# Designing a minibinder against a sigma-70 ECF-like HTH domain protein

Our target is an RNA polymerase sigma-70 ECF-like HTH domain-containing protein from Microthrixaceae, possibly just one domain of it.

Target sequence: MGSQVTPLDQLGNAVAVLRDAEAARDRAVAAALTGGATWAEIADVLGVSASAAHKRFRWVRVDPDTGVVWREPPLPR

Starting binder, 92 residues: SKREIIRFLKEVHRIFREIMLSLLSQLRSPKWKRFLREVIEKMDYYAEEYLEAIEESEDPEEIAELADLLLSYYENLNQVIEKAAEEIAKQQ

Structure prediction before any mutation:
């Protein structure tokens, strides 16, 4: 018999919502940069320093067709 | 040892590549197939660059940092895997 939604199920659902929200934020950062926003402007919206925003989001990529958000590493030296 | 690190990273790459190819074979959408092919191509590119840098390095700290960066990259690719799996589920 299937059970009611458990507290662990609820936690899992909440984690999924957070993950989706984080992807949406990353997409919005990428879109803002493409539109000419500065790191200072992005940082103001995010509530962090420009340096922190740059370190966190400089590697974010968005596939324009699928909308999938992901990160690439820097090239090795 | 450097040899063991390289062997481990190659094994991780093979596992992720297998997963990506499996997802690619299940996706019906041309835009999703194009995207997954691009991801696989970039995976191969970054793995080759990182493994080459590790092989050329004689600094254990640099080798550890390079290995950690590559492993972090594979961990981030789980986002792609999850979204592709969601798309496949929608095809049902």
């Amino acid at each position: 018999m299937g059970s009611q939604v458990t507290p662990l199920d609820q936690l899992g659902n909440a984690v999924a919502v957070l993950r989706d929200a984080e992807a949406a934020r990353d997409r919005a950062v990428a879109a803002a940069l493409t539109g000419g926003a500065t790191w200072a402007e992005i940082a103001d919206v995010l509530g962090v320093s420009a340096s922190a925003a740059h370190k966190r989001f400089r590697w974010v990529r968005v596939d324009p067709d699928t909308g999938v958000v992901w990160r690439e590493p820097p090239l090795p030296r | 040892s450097k040899r063991e690190i390289i062997r481990f990273l190659k094994e991780v790459h093979r596992i992720f590549r297998e997963i990506m190819l499996s997802l690619l074979s299940q996706l019906r959408s041309p835009k999703w197939k194009r995207f997954l092919r691009e991801v696989i191509e970039k995976m191969d590119y970054y793995a080759e660059e990182y493994l080459e840098a590790i092989e050329e390095s004689e600094d254990p700290e640099e080798i550890a940092e390079l290995a950690d960066l590559l492993l972090s990259y594979y961990e981030n690719l789980n986002q792609v895997i999850e979204k592709a799996a969601e798309e496949i589920a929608k095809q049902q």

The site on the target includes a helix bearing R19, D20 and A23, strands bearing R61, D63 and V68 to R71, loop residues W59, D65 and T66, and a proline-rich tail from E72 to R77. The binder faces it with helices 2 and 3.

All structures and binding changes here are a model's predictions, not experimental observations. Each design is built on and compared with the baseline, the best binder so far. Replacements always refer to the binder.

## Design 1: Y46R

Binder Y46, on helix 2, hydrogen-bonds to target E72 and packs against E72, P73 and L75. Where Y46R is made, predicted affinity is preserved. Arginine keeps the contact with target L75 and hydrogen-bonds to the backbone of P73, which may offset the loss of the ring. We keep the starting baseline.

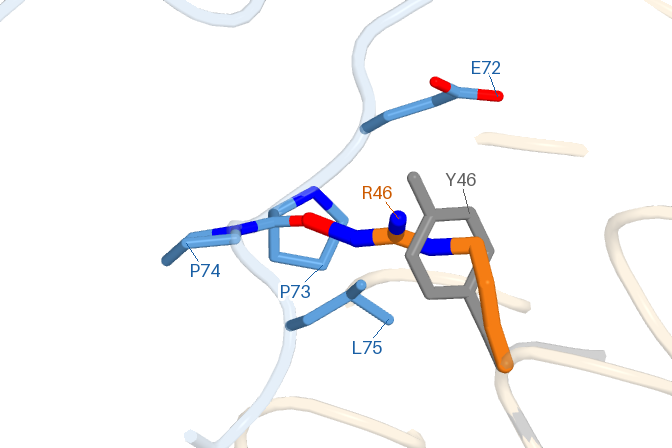
Y46R, with the old side chain in gray, the new one in orange, and target E72, P73, P74 and L75 in blue. Each close-up shows one of several predicted models, with close polar atoms joined by dashes; only those that persist from model to model count as bonds in the text.

## Design 2: F35L/N76D

Binder F35, on helix 2, rests against target D63, T66, V68 and W70, while binder N76, on helix 3, touches target R71. If we introduce F35L/N76D, we expect steady binding. Both new residues keep the old partners, and the aspartate forms no salt bridge with target R71. Small opposing effects could be hidden in the pair, and neither replacement is kept.

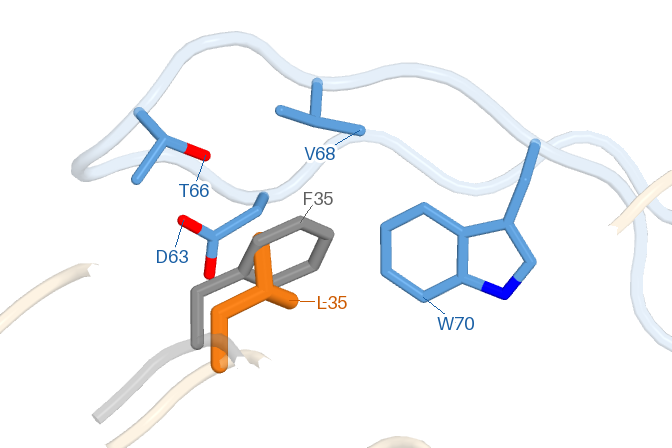
F35L beside target D63, T66, V68 and W70.

## Design 3: E49M

Binder E49, on helix 2, lies against target P76. Binding-wise, the E49M variant is predicted to be essentially unchanged. Methionine reaches target L75 as well as P76, but the extra nonpolar contact apparently adds little, so the baseline stands.

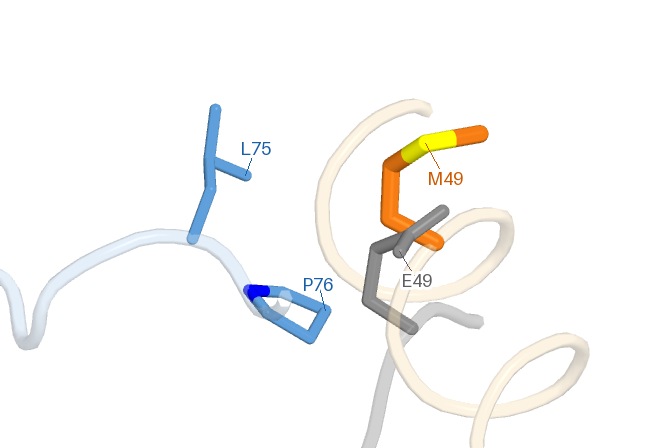
E49M beside target L75 and P76.

## Design 4: Y50S/N76P

Binder Y50, on helix 2, packs against target P73 and P76 and hydrogen-bonds to the backbone of P74. Binder N76 touches target R71. If Y50S/N76P is applied, predicted binding goes down. The model cannot place this variant reliably, so its contacts are unknown. Serine is probably too short to stand in for tyrosine, and proline may disturb helix 3. Either could be responsible, and we discard both.

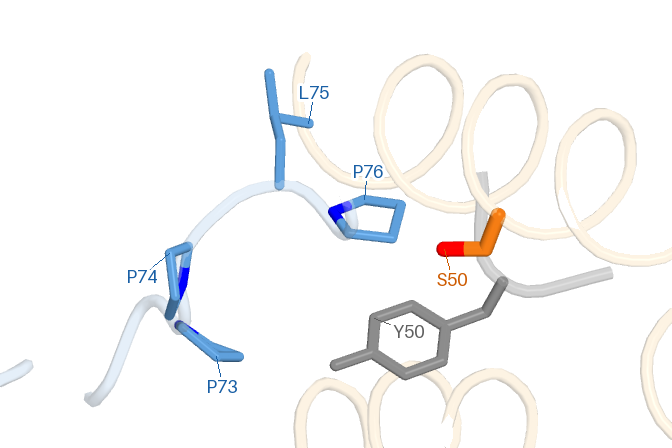
Y50S beside target P73, P74, L75 and P76.

## Design 5: K42N/Y46R

Binder K42, on helix 2, forms a salt bridge with target E72, to which binder Y46 also hydrogen-bonds. Once K42N/Y46R is made, the binder is expected to grip the target about as tightly as the baseline does. N42 now hydrogen-bonds to target E72, and R46 takes over the salt bridge. The positive charge has moved one turn along the helix, plausibly an even trade. The baseline stays.

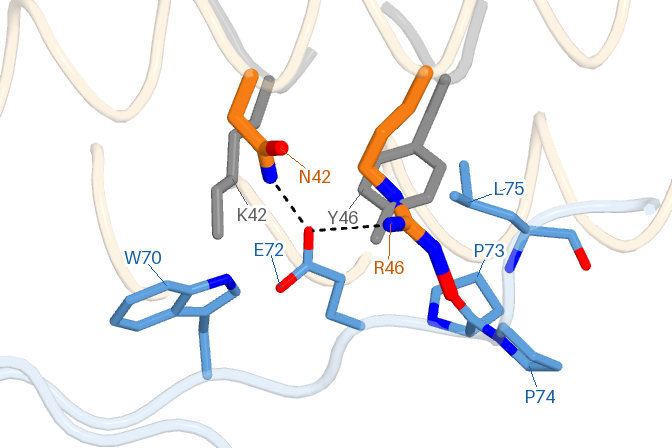
K42N/Y46R near target W70, E72, P73, P74 and L75.

## Design 6: E38L/Y50K

Binder E38, on helix 2, sits near target D63, another negative charge. Binder Y50 lies along the target's tail prolines. Where E38L/Y50K is made, predicted affinity falls sharply, and no dependable bound structure emerges. Leucine should remove the charge repulsion, so the lost tyrosine is the likelier cause, though the pair cannot prove it. Neither replacement is kept.

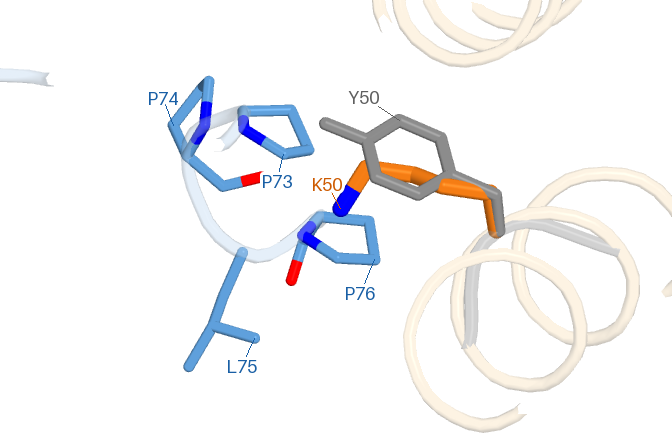
Y50K, superimposed on the baseline's pose, beside target P73, P74, L75 and P76.

## Design 7: E38F/Q79Y

Binder E38 still sits near the like charge of target D63, and binder Q79, on helix 3, only grazes target V69 and W70. If we introduce E38F/Q79Y, the model predicts tighter binding.

F38 packs against target W70. Y79 reaches the target helix, packing against R19 and A23 and hydrogen-bonding to D20. Binder R34 loses its salt bridge with target D63, but less repulsion and more aromatic packing seem to outweigh that. We cannot divide the credit between the two replacements, and together they form the new baseline.

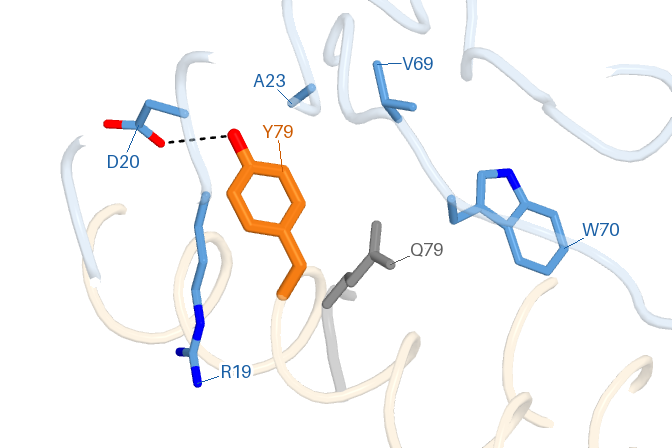
Q79Y among target R19, D20, A23, V69 and W70.

## Design 8: F35Y/K42L

Binder F35 contacts target D63, T66, V68 and W70. Binder K42 now touches target W70 as well as pairing with E72. Binding-wise, the F35Y/K42L variant is predicted to be severely impaired, and its position on the target is uncertain. The added hydroxyl may crowd a snug, largely nonpolar patch, while leucine leaves target E72 without its charge partner. These explanations cannot be separated, and the baseline is retained.

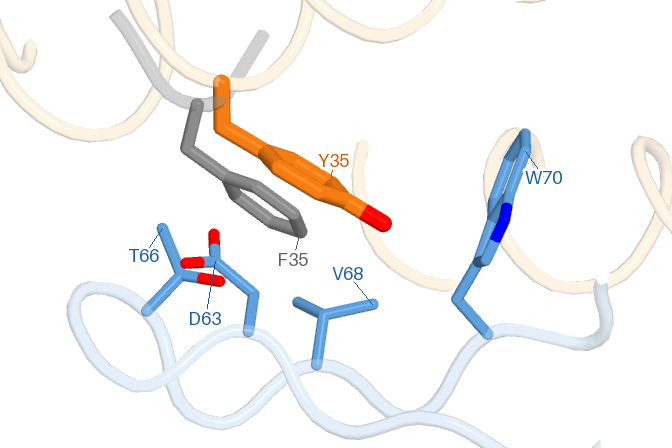
F35Y beside target D63, T66, V68 and W70.

## Design 9: E49Q/Y50L

Binder E49 and Y50 both rest on target P76, with Y50 also touching P73 and bonding to the backbone of P74. If E49Q/Y50L is applied, predicted binding goes down steeply, leaving no trustworthy complex to inspect. Position 49 has already accepted methionine, so suspicion falls on position 50, where leucine offers neither a ring nor a hydroxyl. We drop the pair.

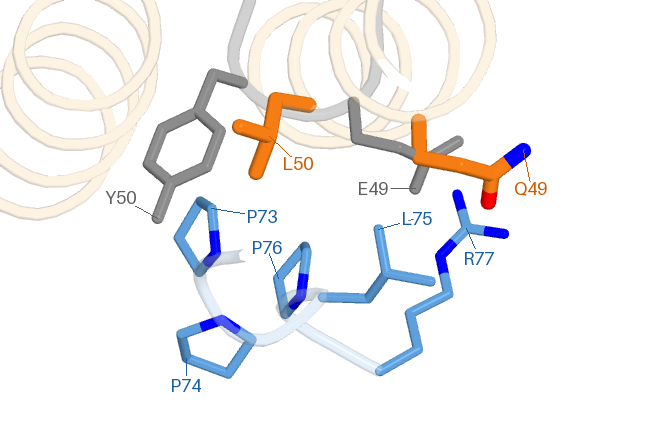
E49Q/Y50L along target P73, P74, L75, P76 and R77.

## Design 10: F35L

This replacement now comes alone, with F35 still against target D63, T66, V68 and W70. Once F35L is made, the binder is predicted to grip the target more tightly than the baseline does, and we carry L35 forward.

Leucine keeps the same partners. Nearby, binder K31 gains contact with target T66 and binder V39 with target W70. Farther off, binder E56 pairs with target R77, while binder K42 loses its salt bridge to target E72. The smaller side chain may let the helix settle differently. The neutral result in design 2 could reflect either N76D or the absence of F38 and Y79.

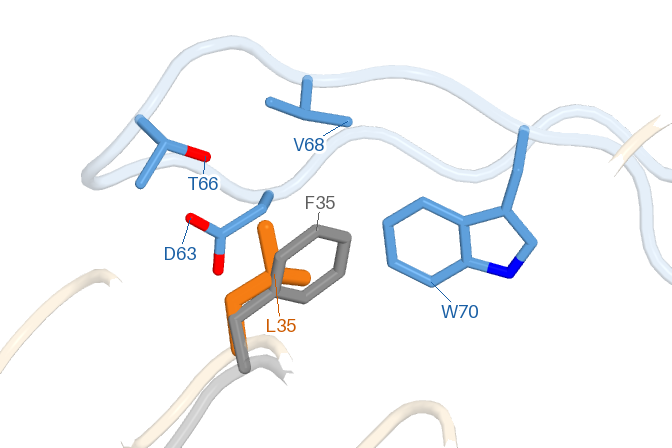
F35L against target D63, T66, V68 and W70.

## Design 11: Y46F

Binder Y46 packs against target E72 and P73 and hydrogen-bonds to E72. Where Y46F is made, modelled affinity holds level. Phenylalanine keeps the packing without the hydrogen bond, suggesting that this hydroxyl contributes little. The baseline keeps its tyrosine.

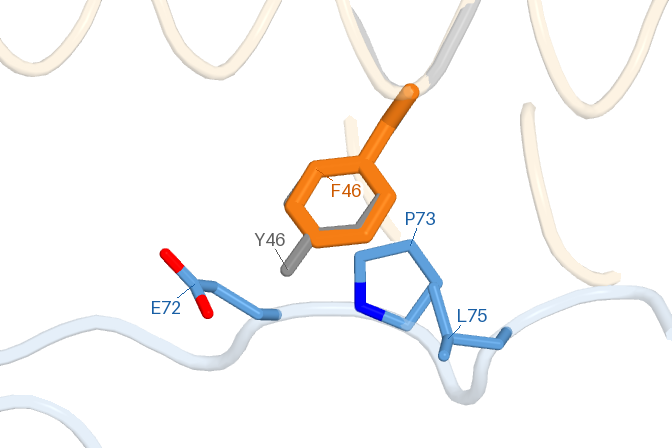
Y46F beside target E72, P73 and L75.

## Design 12: W32F/Y45L

On helix 2, binder W32 packs against target T66 and V68, while binder Y45 makes only glancing contact with target L75. If we introduce W32F/Y45L, we expect tighter binding, and this pair joins the baseline.

F32 keeps the tryptophan's partners, and L45 packs against target L75. Binder K42 regains its salt bridge with target E72, though it also approaches the positive R61. Binder Y46 shifts its hydrogen bond to the backbone of target P73, with which binder Y50 loses contact. Smaller hydrophobic side chains may fit these spots more closely, but we cannot tell which replacement matters more.

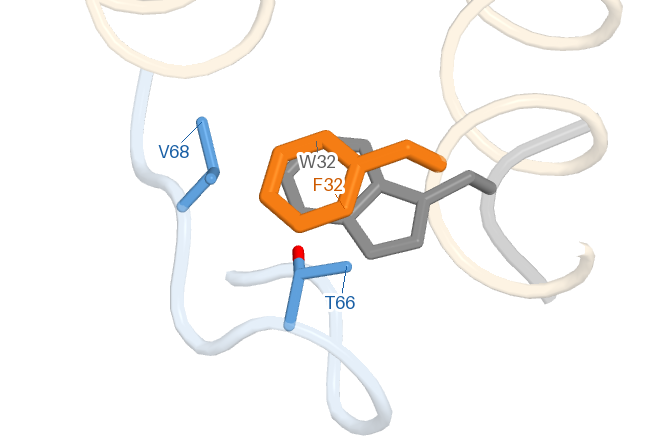
W32F beside target T66 and V68.

## Design 13: F32Q/Y46M

Binder F32 covers target T66 and V68. Binder Y46 packs against target E72, P73 and L75 and bonds to the P73 backbone. Binding-wise, the F32Q/Y46M variant is predicted to be far weaker, with no reliable bound arrangement. Position 46 has tolerated arginine and phenylalanine, which points toward the polar glutamine as a poor cover for target V68. Methionine may share the blame, however, and neither is kept.

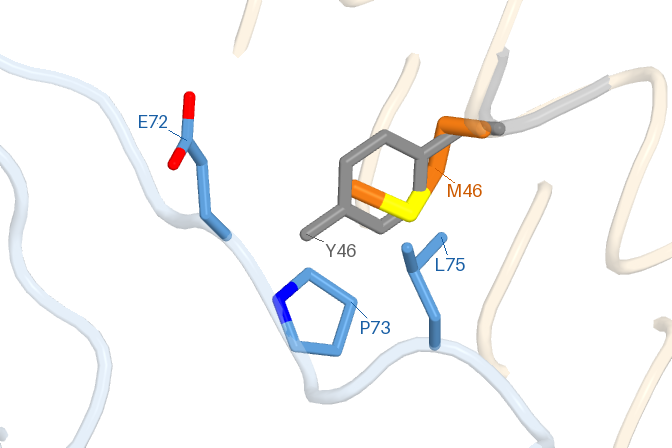
Y46M, superimposed on the baseline's pose, beside target E72, P73 and L75.

## Design 14: A47G

Binder A47 lies in helix 2 and has no consistent contact with the target. If A47G is applied, predicted binding stays flat. Glycine makes no lasting contact either, and its usual cost to helix stability does not show in this outcome. Alanine stays.

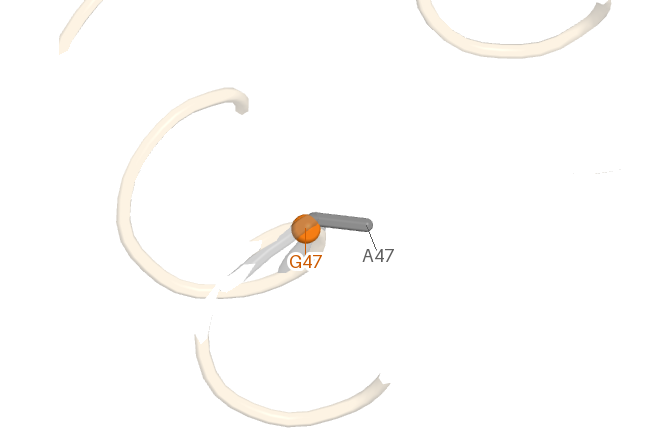
A47G, with no target residue close enough to be drawn.

## Design 15: E41A

Binder E41, also in helix 2, likewise has no regular partner on the target. Once E41A is made, the binder is expected to hold on about as tightly as the baseline does. Alanine also stays clear of the target, so this charge seems unimportant to the interface. The baseline is unchanged.

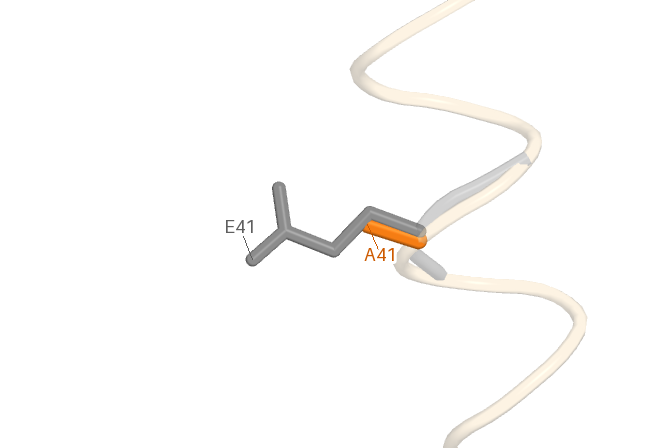
E41A, with no target residue near enough to appear.

## Design 16: E49K

Binder E49 now packs against target L75 and P76 and forms a salt bridge with R77. Where E49K is made, predicted affinity is roughly preserved. Lysine keeps the packing, but target R77 loses its salt bridges with both this position and binder E52. These charge pairs at the end of the tail may be worth little, as is common for exposed ones. We keep E49.

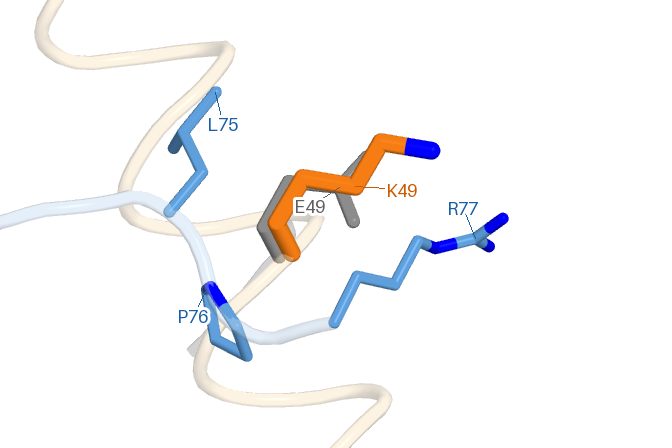
E49K beside target L75, P76 and R77.

## Design 17: K42R

Binder K42 pairs with target E72 while lying near the positive target R61. If we introduce K42R, the model predicts steady binding. Arginine reproduces both the attraction and the repulsion, which probably explains the even result. K42 remains.

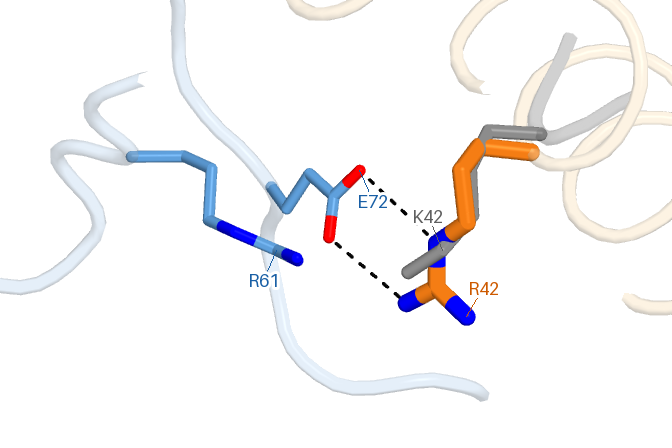
K42R near target R61 and E72.

## Design 18: N76W

Binder N76 touches target R71. Binding-wise, the N76W variant is predicted to be much the same. Tryptophan adds packing against target W59 and P73, but binder Y46 loses contact with target E72, and binder E52 with target R77. The gains and losses may cancel, and the baseline stands.

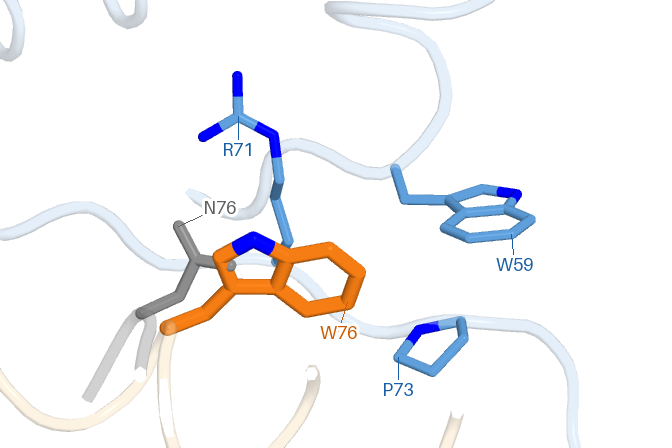
N76W among target W59, R71 and P73.

## Design 19: Y50L

Binder Y50 packs against target P76 and hydrogen-bonds to the backbone of P74. If Y50L is applied, predicted binding drops heavily, and the model finds no convincing placement. This time the loss can be assigned to position 50 alone. Hydrophobicity by itself is apparently insufficient: the tail probably needs the ring against its proline, the hydroxyl on its backbone, or both. Y50 stays.

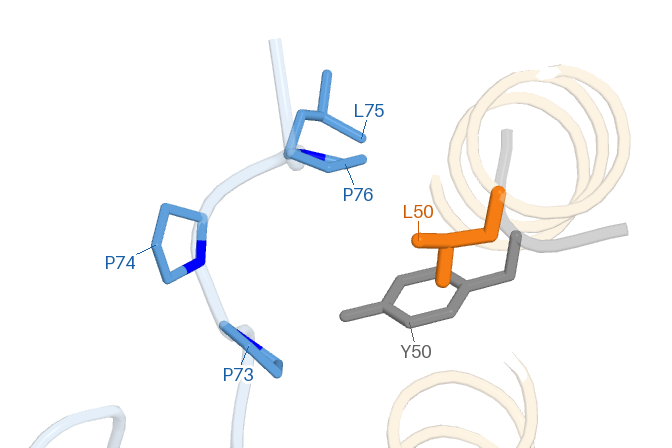
Y50L beside target P73, P74, L75 and P76.

## The final binder

The best binder overall is design 12, which carries W32F/F35L/E38F/Y45L/Q79Y. It is predicted to bind far better than the starting design, and its interface is modelled with confidence.

Final sequence: SKREIIRFLKEVHRIFREIMLSLLSQLRSPKFKRLLRFVIEKMDLYAEEYLEAIEESEDPEEIAELADLLLSYYENLNYVIEKAAEEIAKQQ

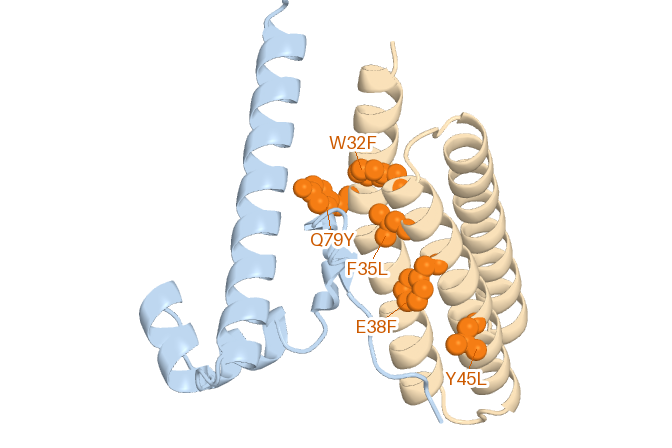
The whole final complex, with the target in pale blue, the binder in pale orange, and side chains that differ from the start as orange spheres.

## What this target wants from a binder

At the target's tail, the predictions favor tyrosine at binder position 50, packing against target P76 and bonding to the P74 backbone. Every design that replaces it is predicted to bind worse. Its neighbors are more forgiving: position 46 accepts tyrosine, phenylalanine or arginine, and position 49 accepts glutamate, methionine or lysine.

Around target V68 and W70, the predictions favor a nonpolar face made of binder F32, L35 and F38, supported by V39 and V80. They also favor binder L45 against target L75, and binder Y79 reaching target R19, D20 and A23. Only L35 shows its benefit alone, since F38 arrives with Y79 and F32 with L45.

Charge pairs appear more negotiable. Target E72 accepts lysine or arginine at binder position 42, or arginine at 46 alongside N42, and some salt bridges to target R77 can go without predicted cost. Extra packing from M49 or W76 brings no clear gain.

Above all, the predictions argue against replacing binder Y50 with leucine, and probably with serine or lysine. More tentatively, because the evidence comes from paired replacements, they discourage a polar residue at binder position 32, an acid at 38 near target D63, tyrosine at 35, leucine at 42, methionine at 46 and proline at 76.